# Editing a nanobody against a bacterial PIN family toxin

The target is the PIN family toxin component of a bacterial toxin-antitoxin system.

Target sequence: MRYAFDTNILVSALLIADSLPAQALAKAETTGIVLYSLPVLAEITEVLSRPKLARYLDEDTTPQFLARISRSWQEVSIIHTIQACRDPKDDKFLELALNGEANVLVTGDKDLLELDPYQGLPILTAADFLQQAQMPRE

Starting nanobody, numbered sequentially along the chain: QLQLVESGGGLVQAGGSMRLSCAASGSVSGYAMGWHRQAPGKQRELVAAIIGGRTDYDDSVKGRFTISRDNTKNTVYLQMNSLKVEDTAVYYCARSEYVFSRDTYWGQGTQVTVSS

Predicted complex (target, then binder):
Amino acid sequence: MRYAFDTNILVSALLIADSLPAQALAKAETTGIVLYSLPVLAEITEVLSRPKLARYLDEDTTPQFLARISRSWQEVSIIHTIQACRDPKDDKFLELALNGEANVLVTGDKDLLELDPYQGLPILTAADFLQQAQMPRE
Amino acid sequence: QLQLVESGGGLVQAGGSMRLSCAASGSVSGYAMGWHRQAPGKQRELVAAIIGGRTDYDDSVKGRFTISRDNTKNTVYLQMNSLKVEDTAVYYCARSEYVFSRDTYWGQGTQVTVSS
């Protein structure tokens, strides 16, 4: 199984260890592979460097998370661009998912959730993703 | 569908104490929880937050206010000590599933009035 997450799910998973986002990410990493693209990685890095967020993180959390991504997740090259979201900045998550052949995109963003299914891609909340039956790793 | 109901507001003399409660119709564990306030003619501002077991406070209330939660009662509290006239505002409870989500759930607010 191949999984895509929006930035806000990933940041929330990091900040709140017992949250639904954290559980969703843990399920994805144990049952398959999490995908990233350079645009998504750049957004993660920028968001985690904001001073207001840094006060909620231990100083080693961001470097360890970036190392975890580099070591354990799969990089996707974006070949086909997409223009579908109300906020064009969110198109990068659809681009990641479709170029990476993701089985699901996990998000809390209502504008993305409204597109479900997008070209056969299921778009789920963390709660709905967690309620699905566990799938074997592909 | 989540409902947040604030209570415990009212009139208090300067130097006094007050405890606000926020009863949630769902879990408060695993979420970013916070108290915000809006004074007349001002924008709503964050007062206190619990995120991932860490608490944070606006500088104007540090040492006087304490945020806490009871996960078994789905309730968040704001203990306000050494109250000042400047603390007069409507206080709102907030829950966010995601730190940057546009989908913050708000209560209806409870009025706190501090008299001199």

All structures and binding outcomes here are computational predictions, and none has been measured.

## I51L

When I51L is modeled, the complex with the target is destabilized. The binder's I51, in CDR2, rests against target I16 and Y56. Leucine is just as hydrophobic but branches farther from the backbone, so shape may matter here. The mutant cannot be placed reliably on the target, which leaves that a guess.

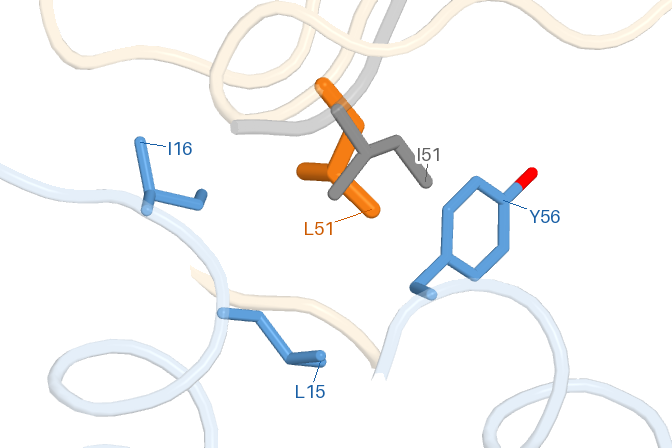
Binder edit I51L, with the old side chain in gray, the new one in orange, and target L15, I16 and Y56 in blue. In every panel, a dashed line is a polar contact in that particular model; only those that persist from model to model count as bonds in the text.

## I51W

With I51W, affinity for the target will probably decrease. Tryptophan's double ring may be too bulky for the spot isoleucine occupies beside target I16 and Y56, though again there is no dependable pose to inspect. The starting design remains the baseline.

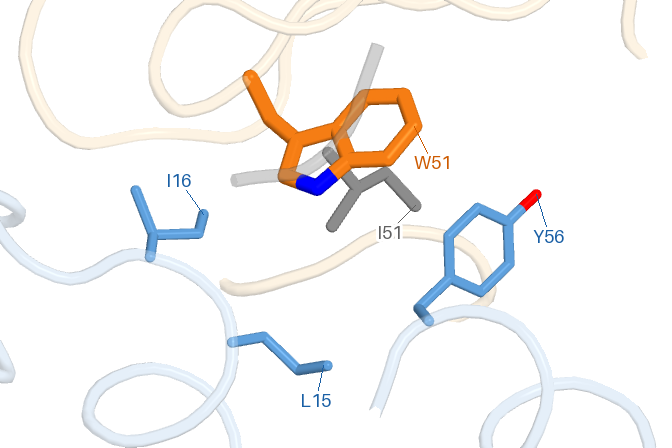
I51W beside target L15, I16 and Y56.

## Y98L

Once Y98L is made, the binder is predicted to grip the target far more loosely than the baseline does. Y98, in CDR3, lies against target I9, P21 and G108. Leucine presumably lacks the reach and flat face to cover that patch, but its own contacts are unknown because the mutant's placement is uncertain.

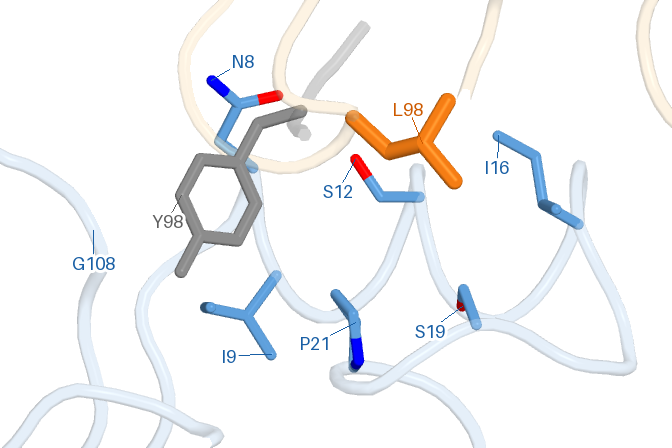
Y98L laid onto the baseline's pose, with target residues including I9, P21 and G108.

## F100L

Modeling F100L gives a more stable complex. In CDR3, F100 leans on target L53, whereas leucine settles against target N8, V11 and V47 and makes a backbone hydrogen bond to N8. The smaller side chain seems to let the loop seat better, outweighing the loss of a salt bridge between binder R102 and target D109. This mutant becomes the baseline.

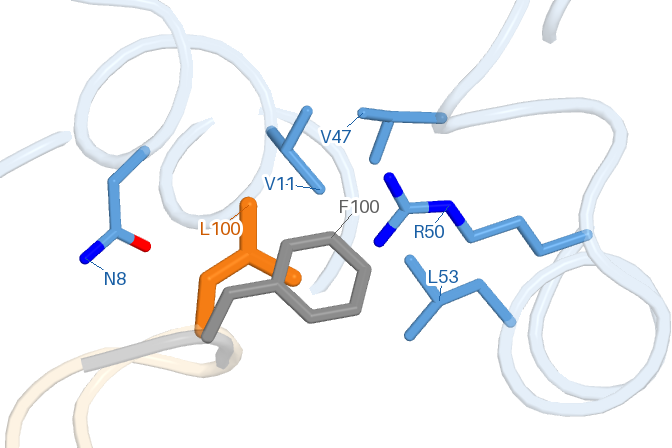
F100L among target N8, V11, V47, R50 and L53.

## D103E

With D103E, affinity is expected to stay about where it is. The CDR3 aspartate forms a salt bridge with target K110, while the longer glutamate simply lies against that lysine. Keeping a negative charge nearby may be enough to make the trade even. The baseline retains D103.

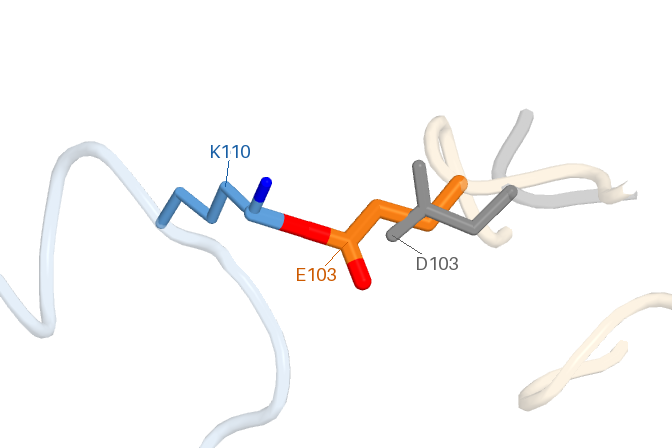
D103E next to target K110.

## D56E

Once D56E is made, the predicted grip is looser than the baseline's. Either acid at this CDR2 position touches target R55 and Y56 and forms a salt bridge with R55. The difference appears in CDR1, where binder G30 loses its backbone hydrogen bond to target D18. Perhaps accommodating the extra methylene nudges the binder out of position.

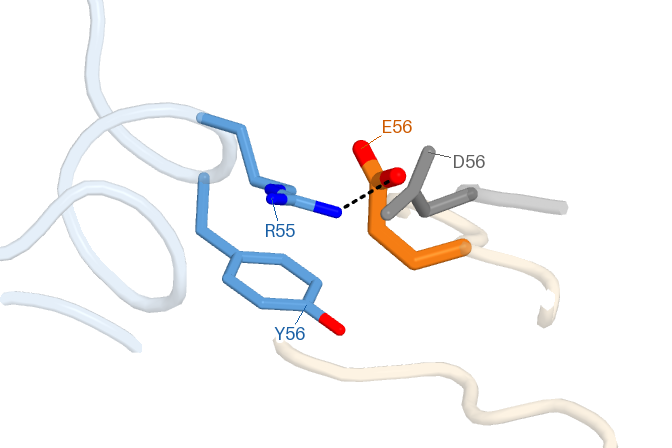
D56E with target R55 and Y56.

## R54Y

When R54Y is modeled, the complex loses stability. R54, in CDR2, sits against target Y56 and pairs its charge with target D58. Tyrosine preserves the Y56 contact but offers D58 only a neutral hydrogen bond, which apparently cannot replace the salt bridge on its own.

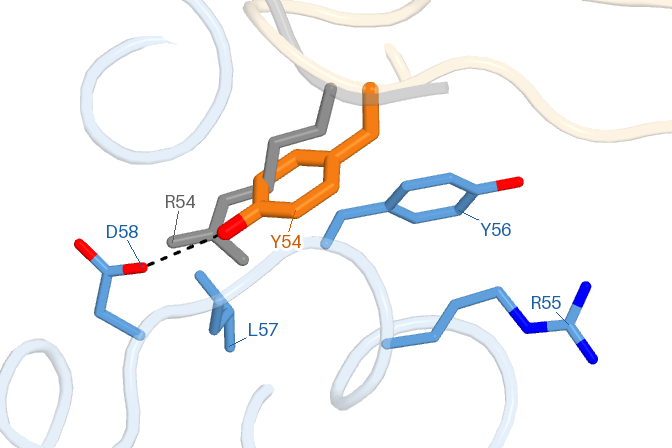
R54Y near target R55, Y56, L57 and D58.

## R54H

In the case of R54H, predicted affinity is about unchanged. Histidine also keeps the contact with target Y56 and trades the salt bridge to target D58 for a hydrogen bond. Unlike tyrosine, it adds a hydrogen bond to the backbone of Y56, which may make up the difference. The edit is not carried forward.

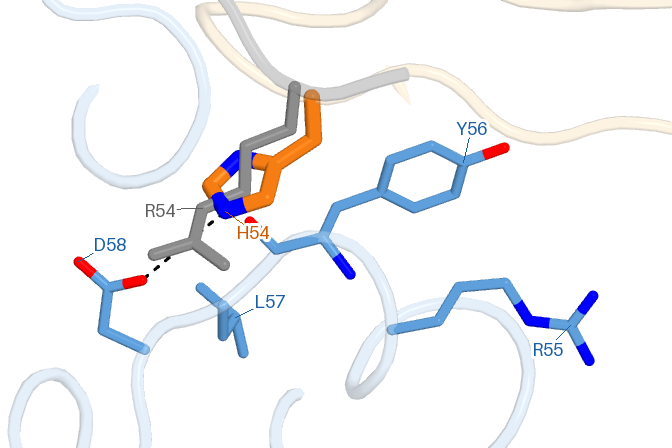
R54H alongside target R55, Y56, L57 and D58.

## R102D

Once R102D is made, the binder is expected to hold the target more tightly than the baseline does. This CDR3 arginine pairs with target D109 and D111 in the starting design, but it has no persistent partner in the F100L baseline, and neither does the aspartate. The contacts therefore don't explain why reversing the charge helps. The baseline is now F100L+R102D.

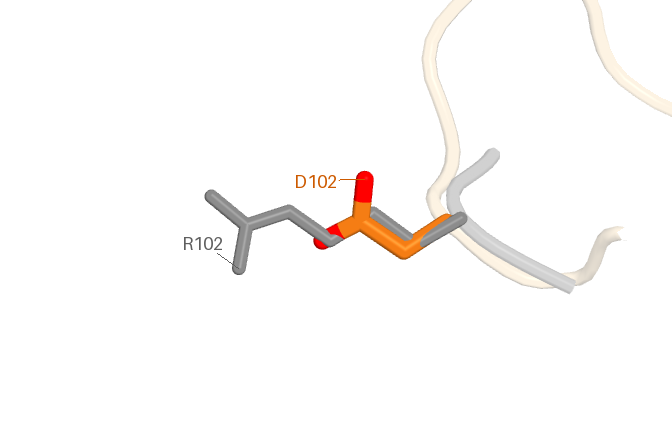
R102D, with no target residue close enough to be drawn.

## Y98F

Modeling Y98F destabilizes the complex. Phenylalanine lacks only the hydroxyl and meets the same target residues: N8, I9, P21 and G108. Elsewhere, though, binder V99 loses touch with target V11 and S12, and binder I51 with target L15.

Binder D56 gains a hydrogen bond to target Y56 and binder L100 reaches target L53, but these evidently don't compensate. The hydroxyl may help set how CDR3 lies on the surface.

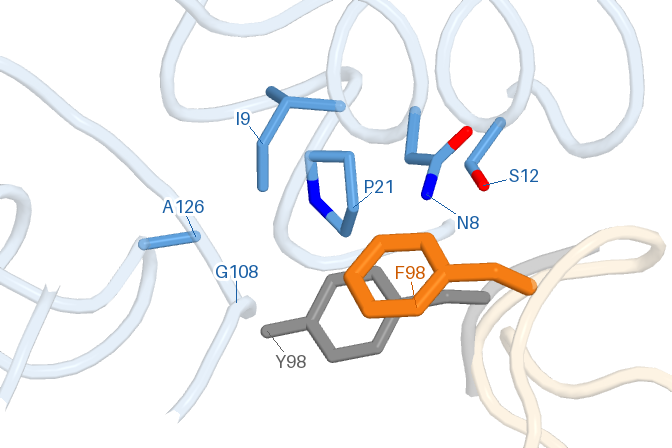
Y98F among target N8, I9, S12, P21, G108 and A126.

## A32M+I51L

With A32M+I51L, affinity is predicted to fall. In CDR1, A32 only grazes target I16, and methionine does little more, brushing I16 and Y56. Leucine at binder position 51 keeps target I16 and Y56 but gives up L15.

New contacts do appear: binder R54 hydrogen-bonds to the backbone of target Y56, and binder V99 meets target I16 and L53. I51L is a plausible culprit, since it also hurts alone in the starting design, but the effect of A32M is not isolated.

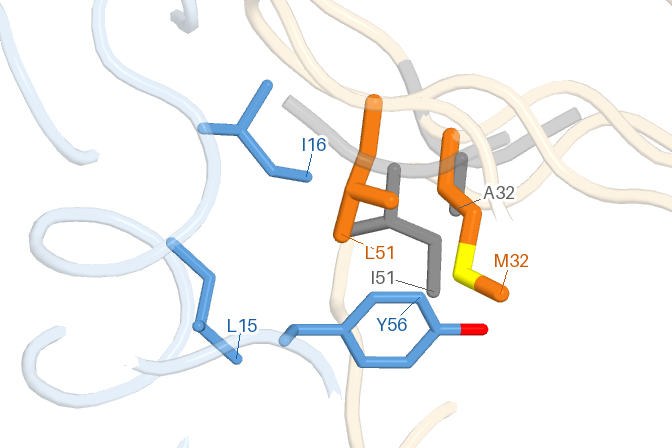
A32M+I51L with target L15, I16 and Y56.

## R54K+T104I

Once R54K+T104I is made, the computed grip is tighter than the baseline's. Lysine does the same job as arginine, lying against target Y56 and forming a salt bridge with target D58. Position 104, in CDR3, has no lasting contact with the target as either threonine or isoleucine. The contacts don't account for the gain, and neither edit can be credited separately. Both join the baseline.

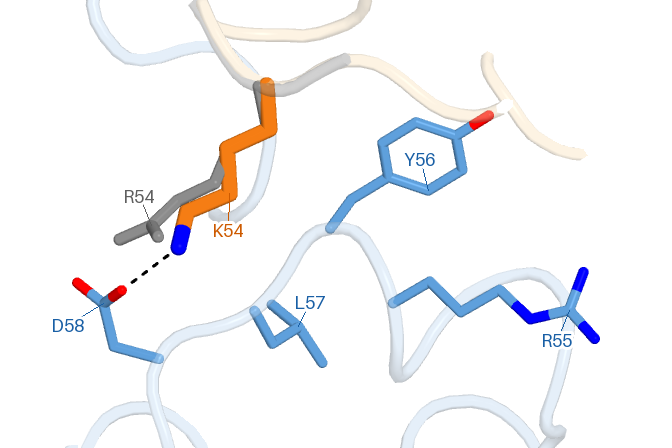
R54K beside target R55, Y56, L57 and D58.

## G52V+D103S

When G52V+D103S is modeled, the complex is severely destabilized. G52, in CDR2, skims target L15 and I16, and a valine there could crowd them or strain a turn that needs glycine. Serine at binder position 103 removes the charge that pairs with target K110. Either edit or both could be responsible, and the mutant yields no trustworthy pose to check.

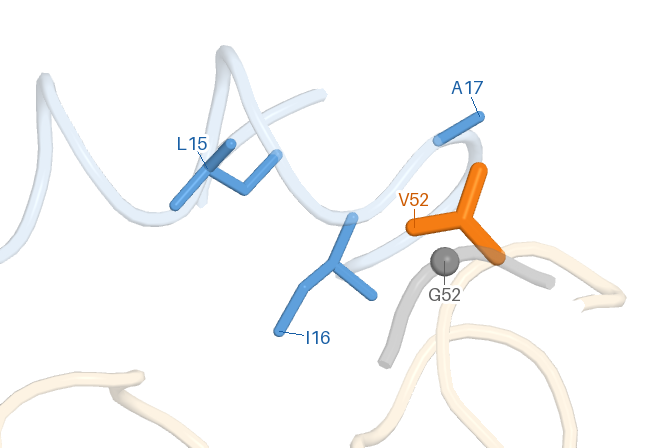
G52V near target L15, I16 and A17.

## Y31F+D56I

With Y31F+D56I, affinity is expected to drop sharply. Position 31, in CDR1, makes only glancing contact with target I16 before and after. Isoleucine at binder position 56 still touches target Y56 but loses both the packing and the salt bridge with target R55.

Binder I51 also slips off target L15, while binder K54 gains a hydrogen bond to the backbone of target Y56. Losing R55 looks like the main cause, although neither edit is tested alone.

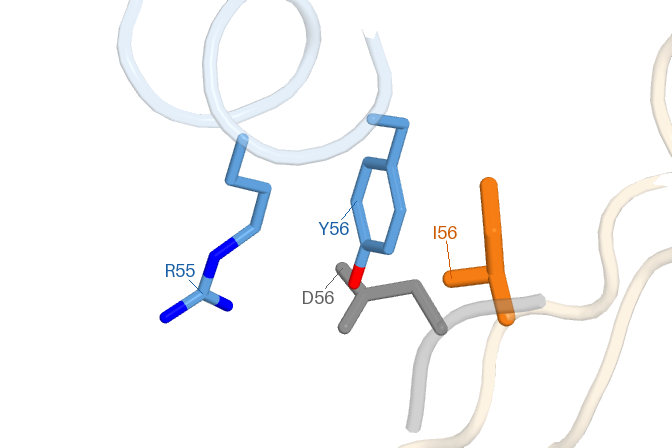
D56I with target R55 and Y56.

## V99Y

Once V99Y is made, the binder is predicted to hold on far more weakly than the baseline does. V99, in CDR3, nestles against target V11, S12 and L15. Tyrosine keeps L15 and the backbone hydrogen bond to S12, but otherwise shifts its packing to target L53 and Y56 and hydrogen-bonds to the backbone of target K52.

Its neighbors suffer: binder Y98 loses contact with target N8, and L100 loses its backbone hydrogen bond to that residue. Binder I51 also leaves target L15, though binder D56 gains a hydrogen bond to target Y56. The large ring seems to win its new contacts by unseating the loop.

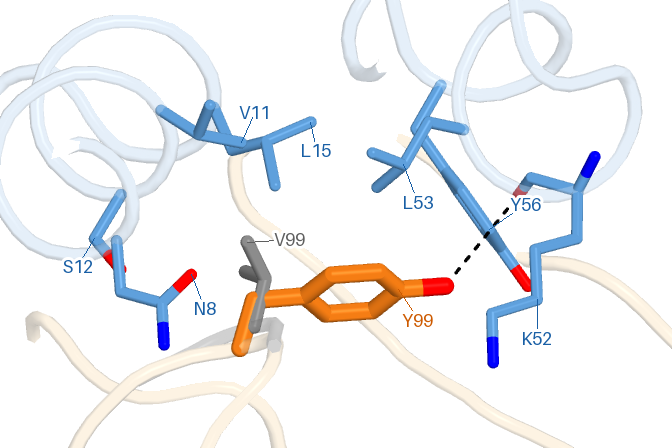
V99Y among target N8, V11, S12, L15, K52, L53 and Y56.

## The final design and what the target wants

The best design is F100L+R102D+R54K+T104I. It is predicted to bind far better than the start, with moderate confidence in the modeled interface.

Final sequence: QLQLVESGGGLVQAGGSMRLSCAASGSVSGYAMGWHRQAPGKQRELVAAIIGGKTDYDDSVKGRFTISRDNTKNTVYLQMNSLKVEDTAVYYCARSEYVLSDDIYWGQGTQVTVSS

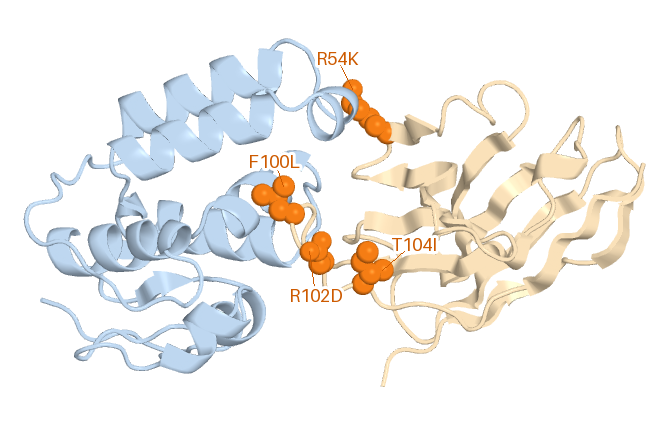
The whole final complex, with the target in pale blue, the binder in pale orange, and side chains that differ from the start as orange spheres.

In CDR3, the predictions favor a closely fitted run of three residues: tyrosine at 98, hydroxyl included, over target N8, I9, P21 and G108; a compact valine at 99 against target V11, S12 and L15; and leucine rather than phenylalanine at 100, against target N8, V11 and V47. Either acid suits binder position 103, facing target K110. Aspartate is preferred to arginine at 102, and I104 comes along with K54, both without an explanation in the contacts.

In CDR2, they favor isoleucine at 51 against target L15, I16 and Y56, and a short acid at 56 for target R55. Position 54 does well with a positive charge for target D58, though histidine about matches arginine. In CDR1, S29 and G30 supply hydrogen bonds to target D18.

The predictions argue against leucine or tryptophan at binder position 51, tyrosine at 54 or 99, glutamate at 56, and leucine or phenylalanine at 98, as well as the pairs G52V+D103S and Y31F+D56I. Even conservative edits deserve caution on this surface, because a residue can keep its own partners while other positions lose theirs.